# Mutating a nanobody against a bacterial nucleotidyl transferase domain

The starting design was a 120-residue nanobody modelled against a mostly helical face of a bacterial polymerase nucleotidyl transferase domain-containing protein. All structures and outcomes here were computed, and none was tested experimentally.

Target sequence: MRKKVMNIKEFKKIAIPACEKFKVKRLDVFGSLARGETNSKSDVDLLVEFNDPPHELSKRFFGLLHYLEDSLETRIDLLTSSNLKNPYFREKALRERQTVYER

Starting design: EVQLVESGGGVVQPGGSLRLSCAASGFTISDRYMYWYRQAAGIERELIAAISKSGRTSYVDSVKGRFTISRDNSENTMYLQMNSLRAEDTGLYYCATDKDPLADPDDVYWGQGTLVTVSS

Predicted complex (target, then binder):
Amino acid sequence: MRKKVMNIKEFKKIAIPACEKFKVKRLDVFGSLARGETNSKSDVDLLVEFNDPPHELSKRFFGLLHYLEDSLETRIDLLTSSNLKNPYFREKALRERQTVYER
Amino acid sequence: EVQLVESGGGVVQPGGSLRLSCAASGFTISDRYMYWYRQAAGIERELIAAISKSGRTSYVDSVKGRFTISRDNSENTMYLQMNSLRAEDTGLYYCATDKDPLADPDDVYWGQGTLVTVSS
């Protein structure tokens, strides 16, 4: 299969229905996709928030991850706020982020 | 009609290994997202491992590095290889699949479960 360099507009077409399916509160991109610096080898870096402690958190997280990886045929690096405990990394991610879905 | 039948559970000492099987009928397993759950006494079922249509795998931290999900498409069967078993791994193990990839994520087909007991 041919790998395509992706932009946020193309990403949203797949990501928004996925967020609705997995009851995501908010999804942001960061990293190279957010900076417009993607190439065919770039991972897609995402920050996800779910509403209140959701039932089946692992299923929603893994379901979203696998759905996006399969649909986009690319590697997804999916993070939650708990993965952003390092203040330096957190500040960088929050500075770069662009929101693609929020309910 | 979709059916999932788990097998391979049993009694094992800590540090031991078991391999669980999930025989599927009524659908092709590579067309679906497939899951393993476990349920300890008094606790809700928890997802522990998942395999996507393309074969990508994910694990919760408590089993990562010890459990391996796999499948054999020619036998329409999914497996869970469980190594370095601990007392806290005791419980009923279920396989599951979504009814529809864009449907309610709580709407799944379940197996009957297979019991794993880890004790001295």
């Amino acid at each position: 299969m041919r790998k395509k360099v992706m932009n946020i507009k193309e990403f949203k077409k797949i990501a928004i229905p996925a967020c609705e399916k997995f009851k995501v509160k908010r999804l942001d991109v960061f990293g190279s996709l957010a900076r417009g610096e993607t190439n065919s080898k770039s991972d897609v870096d995402l920050l996800v928030e779910f509403n209140d402690p959701p039932h089946e958190l692992s299923k929603r997280f893994f379901g979203l991850l696998h759905y996006l990886e399969d649909s986009l045929e690319t590697r997804i690096d999916l993070l939650t706020s708990s993965n952003l405990k390092n203040p330096y990394f957190r500040e960088k991610a929050l500075r770069e982020r662009q929101t693609v879905y929020e309910r | 009609e979709v059916q999932l039948v788990e097998s391979g559970g049993g009694v094992v000492q800590p540090g031991g290994s078991l391999r669980l099987s999930c025989a599927a009928s009524g659908f092709t397993i590579s067309d679906r997202y497939m899951y393993w759950y476990r349920q300890a006494a008094g606790i809700e079922r928890e997802l522990i491992a998942a395999i996507s249509k393309s074969g990508r795998t994910s694990y919760v931290d408590s089993v990562k590095g010890r459990f391996t999900i796999s499948r054999d498409n020619s036998e329409n069967t999914m497996y869970l290889q469980m190594n370095s078993l601990r007392a806290e791994d005791t419980g009923l193990y279920y396989c599951a699949t979504d009814k529809d990839p864009l449907a309610d994520p709580d709407d799944v087909y379940w197996g009957q479960g297979t019991l794993v007991t880890v004790s001295s």

Residues are numbered sequentially along each chain, not by an antibody scheme. The binder's CDR2 loop gathered around target Asp70, contacting it through Ser52, Lys53, Ser54 and Arg56. Binder Leu47, Ala50, Ser58 and Val60 lay against target Phe62. In CDR1, Tyr33 rested on target His66 and Tyr67, and Tyr35 on target Lys59. CDR3 formed a salt bridge from Asp98 to that lysine, plus backbone hydrogen bonds to target Lys21 and Lys59. This design was the first baseline.

## D100G and A103V

Together, D100G and A103V in CDR3 were predicted to impair binding. Binder Asp100 had grazed target Lys21, and Ala103 had made a backbone hydrogen bond to it. The mutant could not be placed reliably, leaving the cause unresolved.

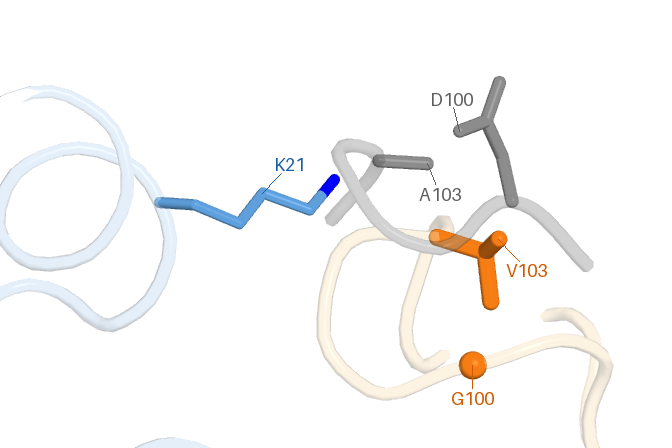
D100G and A103V near target Lys21, with old side chains gray, new ones orange and target residues blue. Dashes in these pictures mark polar contacts in a single prediction; a bond that most other predictions lack is treated as absent in the text.

## D98W

D98W in CDR3 was predicted to impair binding. The aspartate had paired with target Lys59, a salt bridge that bulky, neutral tryptophan cannot form. No dependable pose emerged, so that explanation remained an inference.

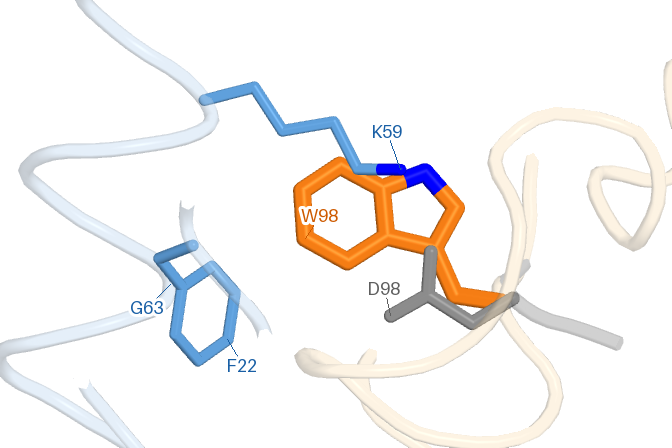
D98W laid onto the baseline pose, with target Phe22, Lys59 and Gly63.

## S52I, D98L and D106S

Combining S52I, D98L and D106S was predicted to impair binding severely. Binder Ser52 had touched target His66 and hydrogen-bonded to target Asp70, while binder Asp98 had paired with target Lys59. Hydrophobic replacements can supply neither polar interaction. Binder Asp106 had been peripheral, but without a settled pose or separate mutants, blame could not be apportioned.

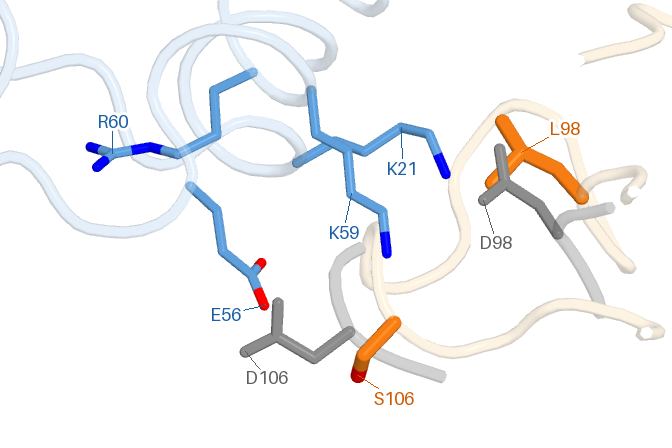
D98L and D106S with target Lys21, Glu56, Lys59 and Arg60.

## S52K and S58L

The CDR2 pair S52K and S58L was predicted to impair binding greatly. Both serines had sat against target His66, with Ser52 hydrogen-bonding to target Asp70 and binder Ser58 to the histidine. Larger side chains may have crowded this patch, although the mutant's placement was uncertain.

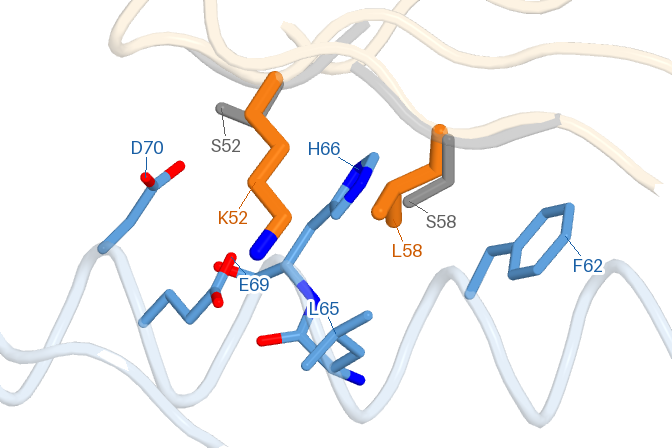
S52K and S58L laid onto the baseline pose, with target Phe62, His66 and Asp70.

## K53Y

K53Y in CDR2 was predicted to impair binding. The lysine had reached target Asp70 through a backbone hydrogen bond, which tyrosine could in principle retain. That contact did not explain the loss, and the mutant had no reliable pose.

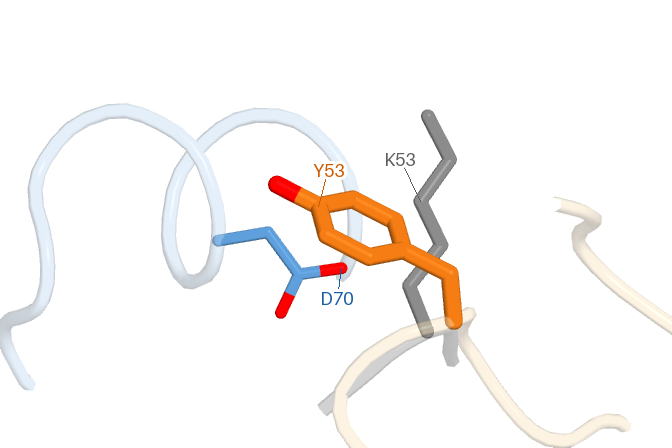
K53Y beside target Asp70.

## A50Y

A50Y was predicted to impair binding sharply. The small CDR2 alanine had lain directly against target Phe62, probably leaving too little room for an aromatic ring. No trustworthy arrangement was found for the mutant.

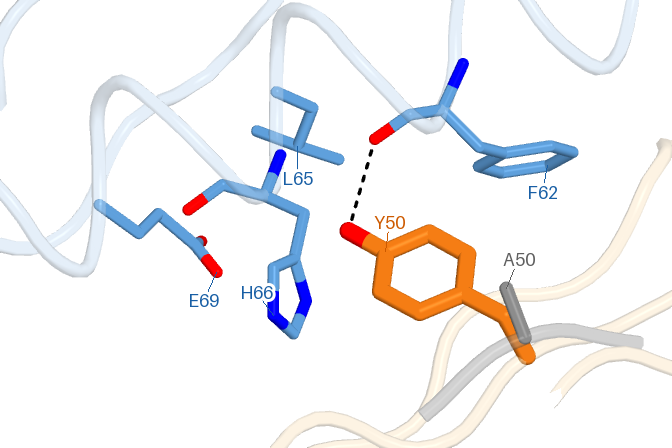
A50Y with target Phe62, Leu65, His66 and Glu69.

## I29V, S52L and P105D

Introducing I29V, S52L and P105D was predicted to impair binding severely. Binder Ile29 had made no steady contact, whereas Ser52 had hydrogen-bonded to target Asp70 and the binder's Pro105 backbone to target Lys59. The pose became indeterminate. Enlarging position 52 was again a plausible cause, though not an isolated one.

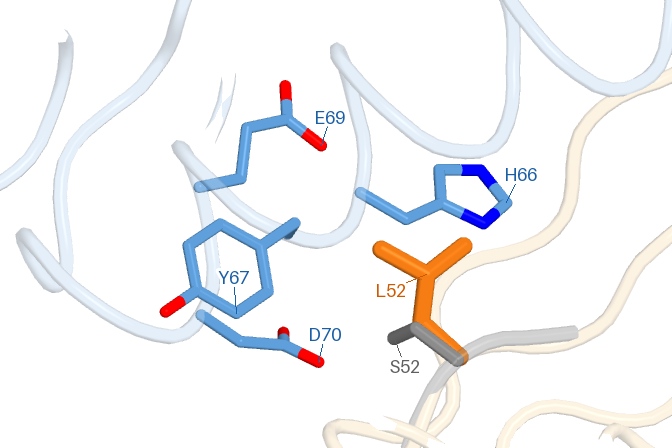
S52L laid onto the baseline pose, with target His66, Tyr67, Glu69 and Asp70.

## Y33T

Y33T in CDR1 was predicted to leave binding about unchanged. Tyrosine had covered target His66 and Tyr67, while threonine only brushed the histidine. Some CDR2 contacts also disappeared, including the salt bridge from Arg56 to target Asp70. The ring appeared dispensable, but the starting design remained the baseline.

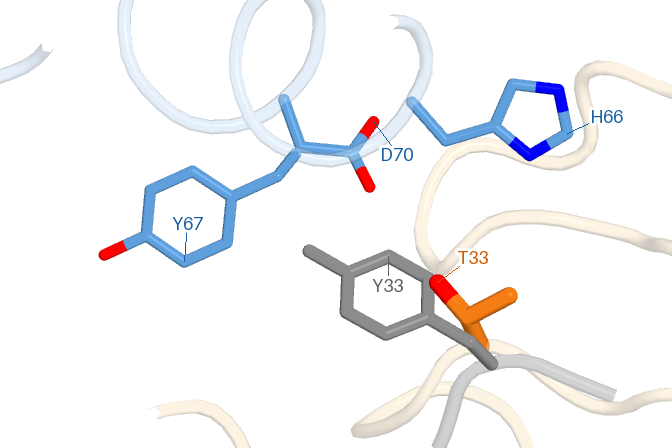
Y33T with target His66, Tyr67 and Asp70.

## R56T and D100E

R56T with D100E was predicted to impair binding. Binder Arg56 had lain along target Glu69 and paired with target Asp70, while binder Asp100 had scarcely reached target Lys21. Losing a positive charge beside two acids may have mattered, but the mutant gave no clear pose to confirm this.

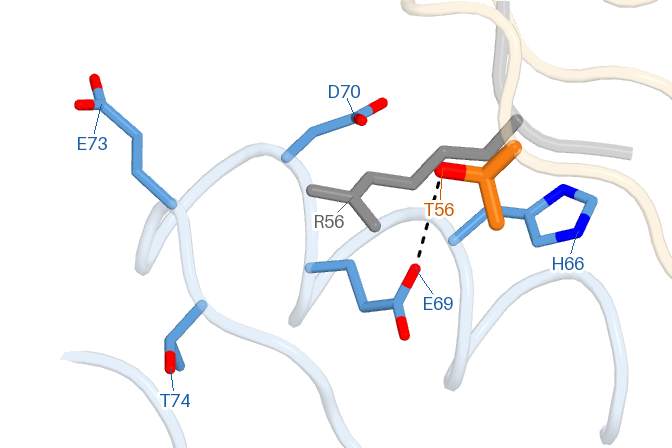
R56T with target His66, Glu69, Asp70, Glu73 and Thr74.

## S54H

S54H in CDR2 was predicted to impair binding. Serine had hydrogen-bonded to target Asp70, and the larger histidine perhaps could not reproduce that geometry. Its own contacts could not be established.

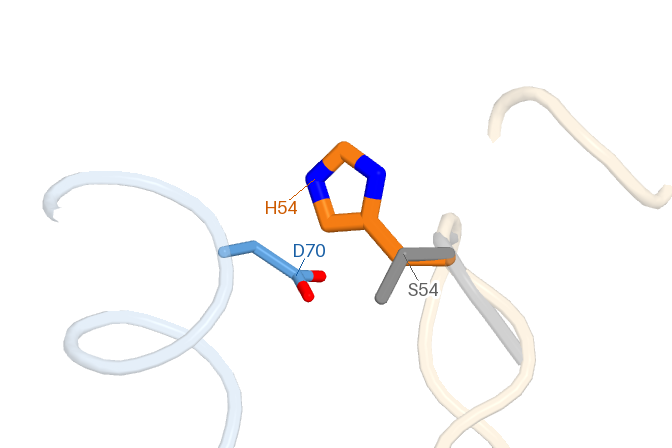
S54H laid onto the baseline pose beside target Asp70.

## Y35E and A103G

Y35E and A103G together were predicted to improve binding greatly. Where binder Tyr35 had simply rested on target Lys59, glutamate formed a salt bridge, and framework Tyr37 gained a hydrogen bond to the same lysine. Binder position 103 lost its backbone hydrogen bond to target Lys21, and binder Ser52 and Arg56 lost their polar links to target Asp70. Better charge pairing was the likeliest explanation, although neither mutation was tested alone. This mutant became the baseline.

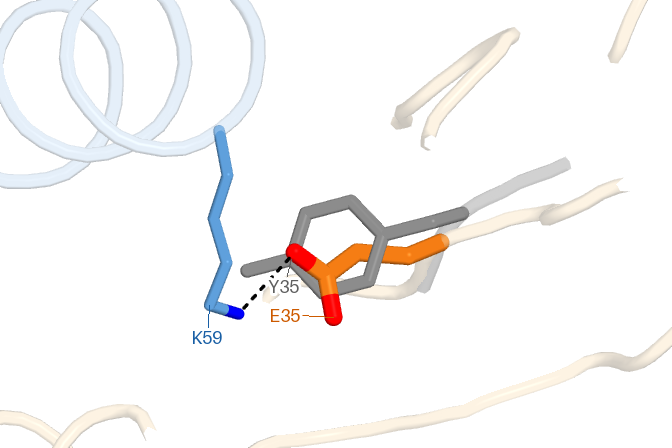
Y35E beside target Lys59.

## Y33T in the Y35E and A103G background

On this baseline, Y33T was predicted to improve binding. Tyrosine had pressed against target Gly63 and His66 and hydrogen-bonded to the glycine's backbone, whereas threonine only skimmed target His66 and Asp70. New backbone hydrogen bonds ran from binder Leu47 to target Ser58 and from binder Ser54 to target Asp70, suggesting that removing the ring let the binder settle differently. A previously neutral mutation thus helped in a new context, and it was carried forward.

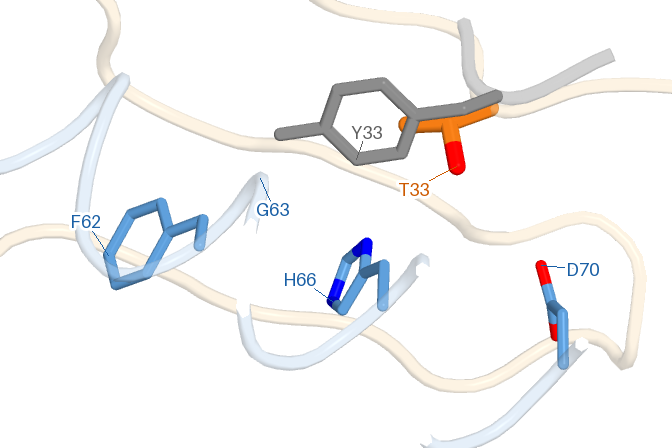
Y33T with target Phe62, Gly63, His66 and Asp70.

## R56H, S58Y and D98K

The combination of R56H, S58Y and D98K was predicted to impair binding severely. Binder Arg56 had paired with target Glu69, binder Ser58 had hydrogen-bonded to target His66, and binder Asp98 had bridged target Lys21 and Lys59. A lysine between those two would be expected to repel them, but the pose was unresolved and all three mutations could have contributed.

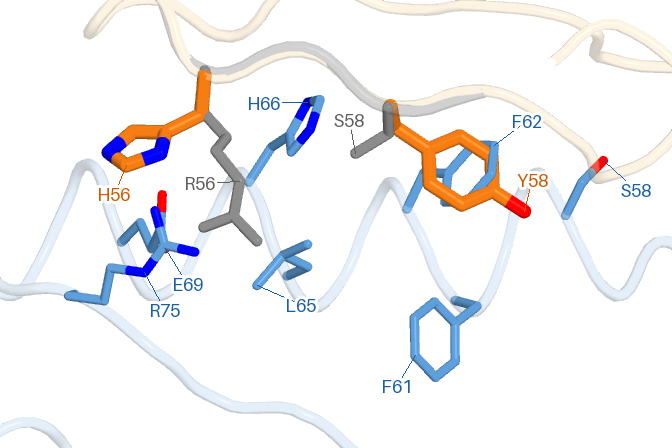
R56H and S58Y laid onto the baseline pose, with target Phe62, Leu65, His66, Glu69 and Arg75.

## A50N

A50N was predicted to impair binding strongly. Asparagine hydrogen-bonded to target His66, which alanine had hardly touched, and CDR3 gained polar contacts. However, the backbone hydrogen bonds from binder Leu47 and Ser54 vanished, as did packing between binder Arg56 and target Leu65. Taken with A50Y, this suggested that position 50 needed to stay small, even when a larger residue offered a hydrogen bond.

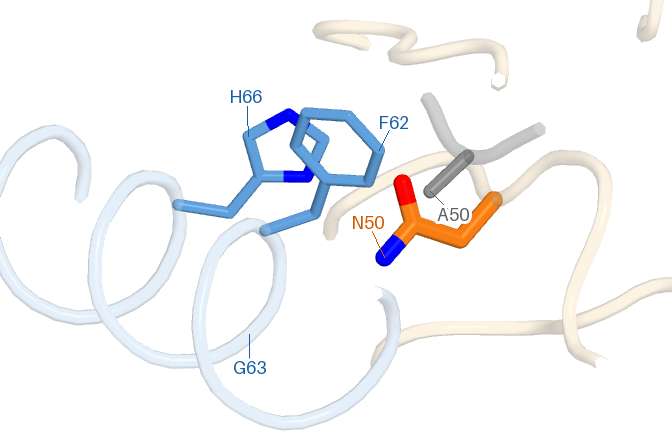
A50N with target Phe62, Gly63 and His66.

## S52K and S58G

Pairing S52K with S58G was predicted to impair binding greatly. Binder Ser52 had leaned on target His66, while binder Ser58 had hydrogen-bonded to it and touched target Phe62. Lysine may have been too long, and glycine offered no hydroxyl, but no credible pose was available to separate these effects.

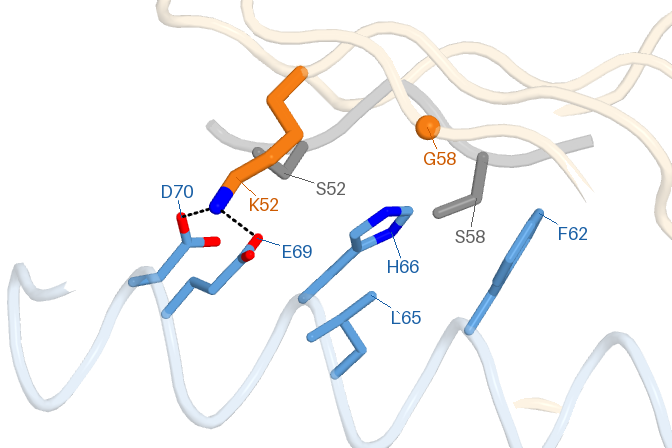
S52K and S58G with target Phe62, His66 and Asp70.

## S58D and Y59F

S58D and Y59F in CDR2 were predicted to impair binding. Aspartate kept serine's contacts and added packing against target His66, while binder position 59 stayed marginal. Framework Val60 lost contact with target Phe62. That loss, or the cost of placing a charge against the phenyl ring, may have been responsible.

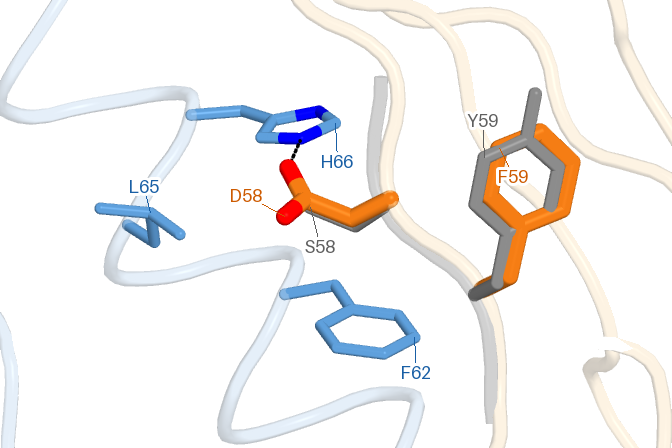
S58D and Y59F with target Phe62, Leu65 and His66.

## T33F and K53D

T33F with K53D was predicted to impair binding sharply. Binder Thr33 had made only glancing contacts, while Lys53 had lain against target Asp70 and bonded to it through the backbone. The mutant's position was undetermined, but restored bulk at position 33 and repulsion between the aspartates were both plausible causes.

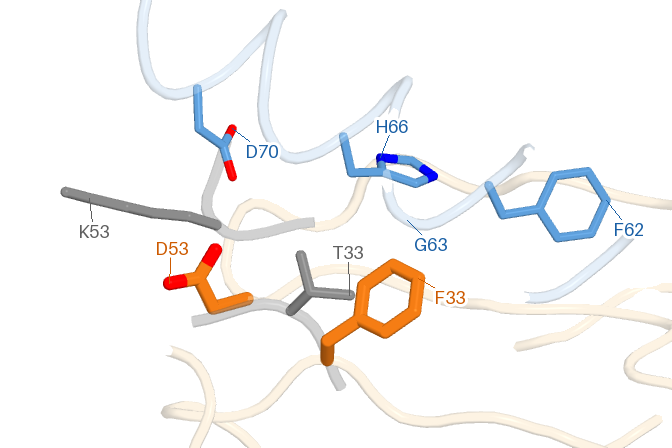
T33F and K53D with target Phe62, Gly63, His66 and Asp70.

## T33V, S52G and D100W

Together, T33V, S52G and D100W were predicted to improve binding. Binder Asp100 had offered only a backbone hydrogen bond to target Lys21, whereas tryptophan spread across target Pro17, Ala18, Lys21, Phe22 and Tyr67, a largely nonpolar patch suited to its broad ring. Binder Val33 packed against target His66 more fully than threonine had, while Gly52 largely gave up that contact. Binder Ser54 lost its hydrogen bonding to target Asp70. The tryptophan's packing was a likely contributor, though not tested separately. All three mutations entered the baseline.

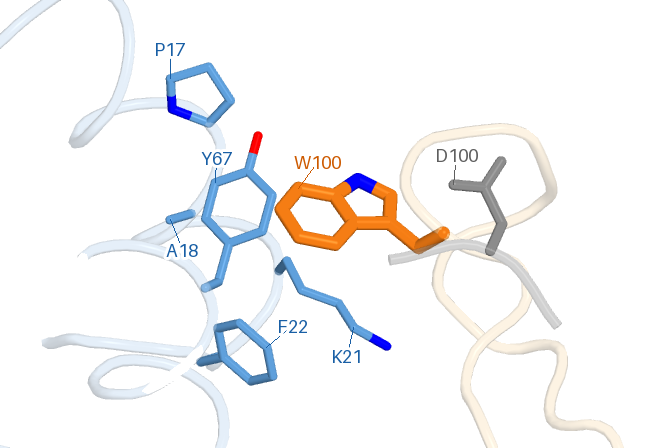
D100W with target Pro17, Ala18, Lys21, Phe22 and Tyr67.

## D98E

D98E was predicted to impair binding. Glutamate preserved the salt bridges to target Lys21 and Lys59 and added packing on the latter, but binder Trp100 stopped packing against target Ala18, Lys21 and Phe22. The extra methylene apparently shifted CDR3 at the tryptophan's expense, and the mutation was not kept.

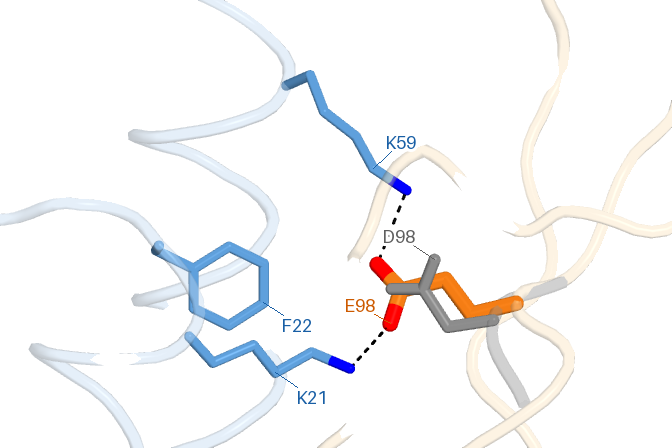
D98E with target Lys21, Phe22 and Lys59.

## The final design and the target's preferences

The best design carried Y33V, Y35E, S52G, D100W and A103G. It had a confidently modelled interface and was predicted to bind far better than the starting design.

Final sequence: EVQLVESGGGVVQPGGSLRLSCAASGFTISDRVMEWYRQAAGIERELIAAIGKSGRTSYVDSVKGRFTISRDNSENTMYLQMNSLRAEDTGLYYCATDKWPLGDPDDVYWGQGTLVTVSS

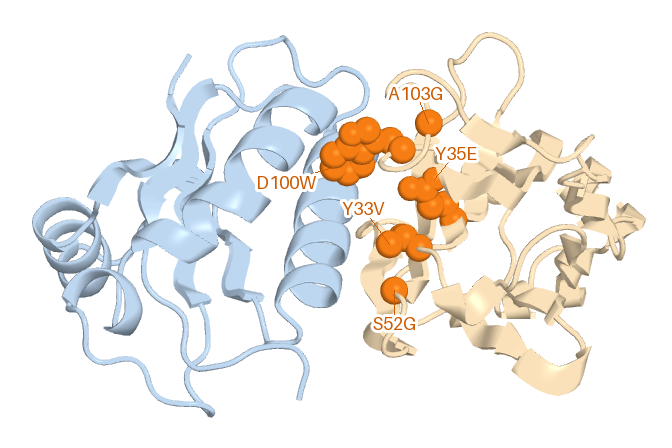
The final complex, with the target pale blue, the binder pale orange and side chains that differ from the start as orange spheres.

The predictions favored acidic residues facing the target's lysines: binder Glu35 against target Lys59, and binder Asp98 between target Lys21 and Lys59. Every mutant that replaced Asp98 fared worse, even with glutamate. They also favored a design with a large aromatic at binder position 100, covering the patch around target Phe22 and Tyr67.

Along the target helix bearing Phe62, His66 and Asp70, the preferred binder residues were mostly small: valine or threonine at 33, alanine at 50, glycine or serine at 52, and serine at 54 and 58. Around them, binder Lys53 and Arg56 met target Asp70 and Glu69, respectively, while framework Glu44 and Leu47 held target His55 and Ser58.

The predictions argued against enlarging binder positions 50 and 54 or replacing Lys53. They also disfavored bulk at 52 and 58 and the loss of Arg56, although that evidence came only from combined mutations.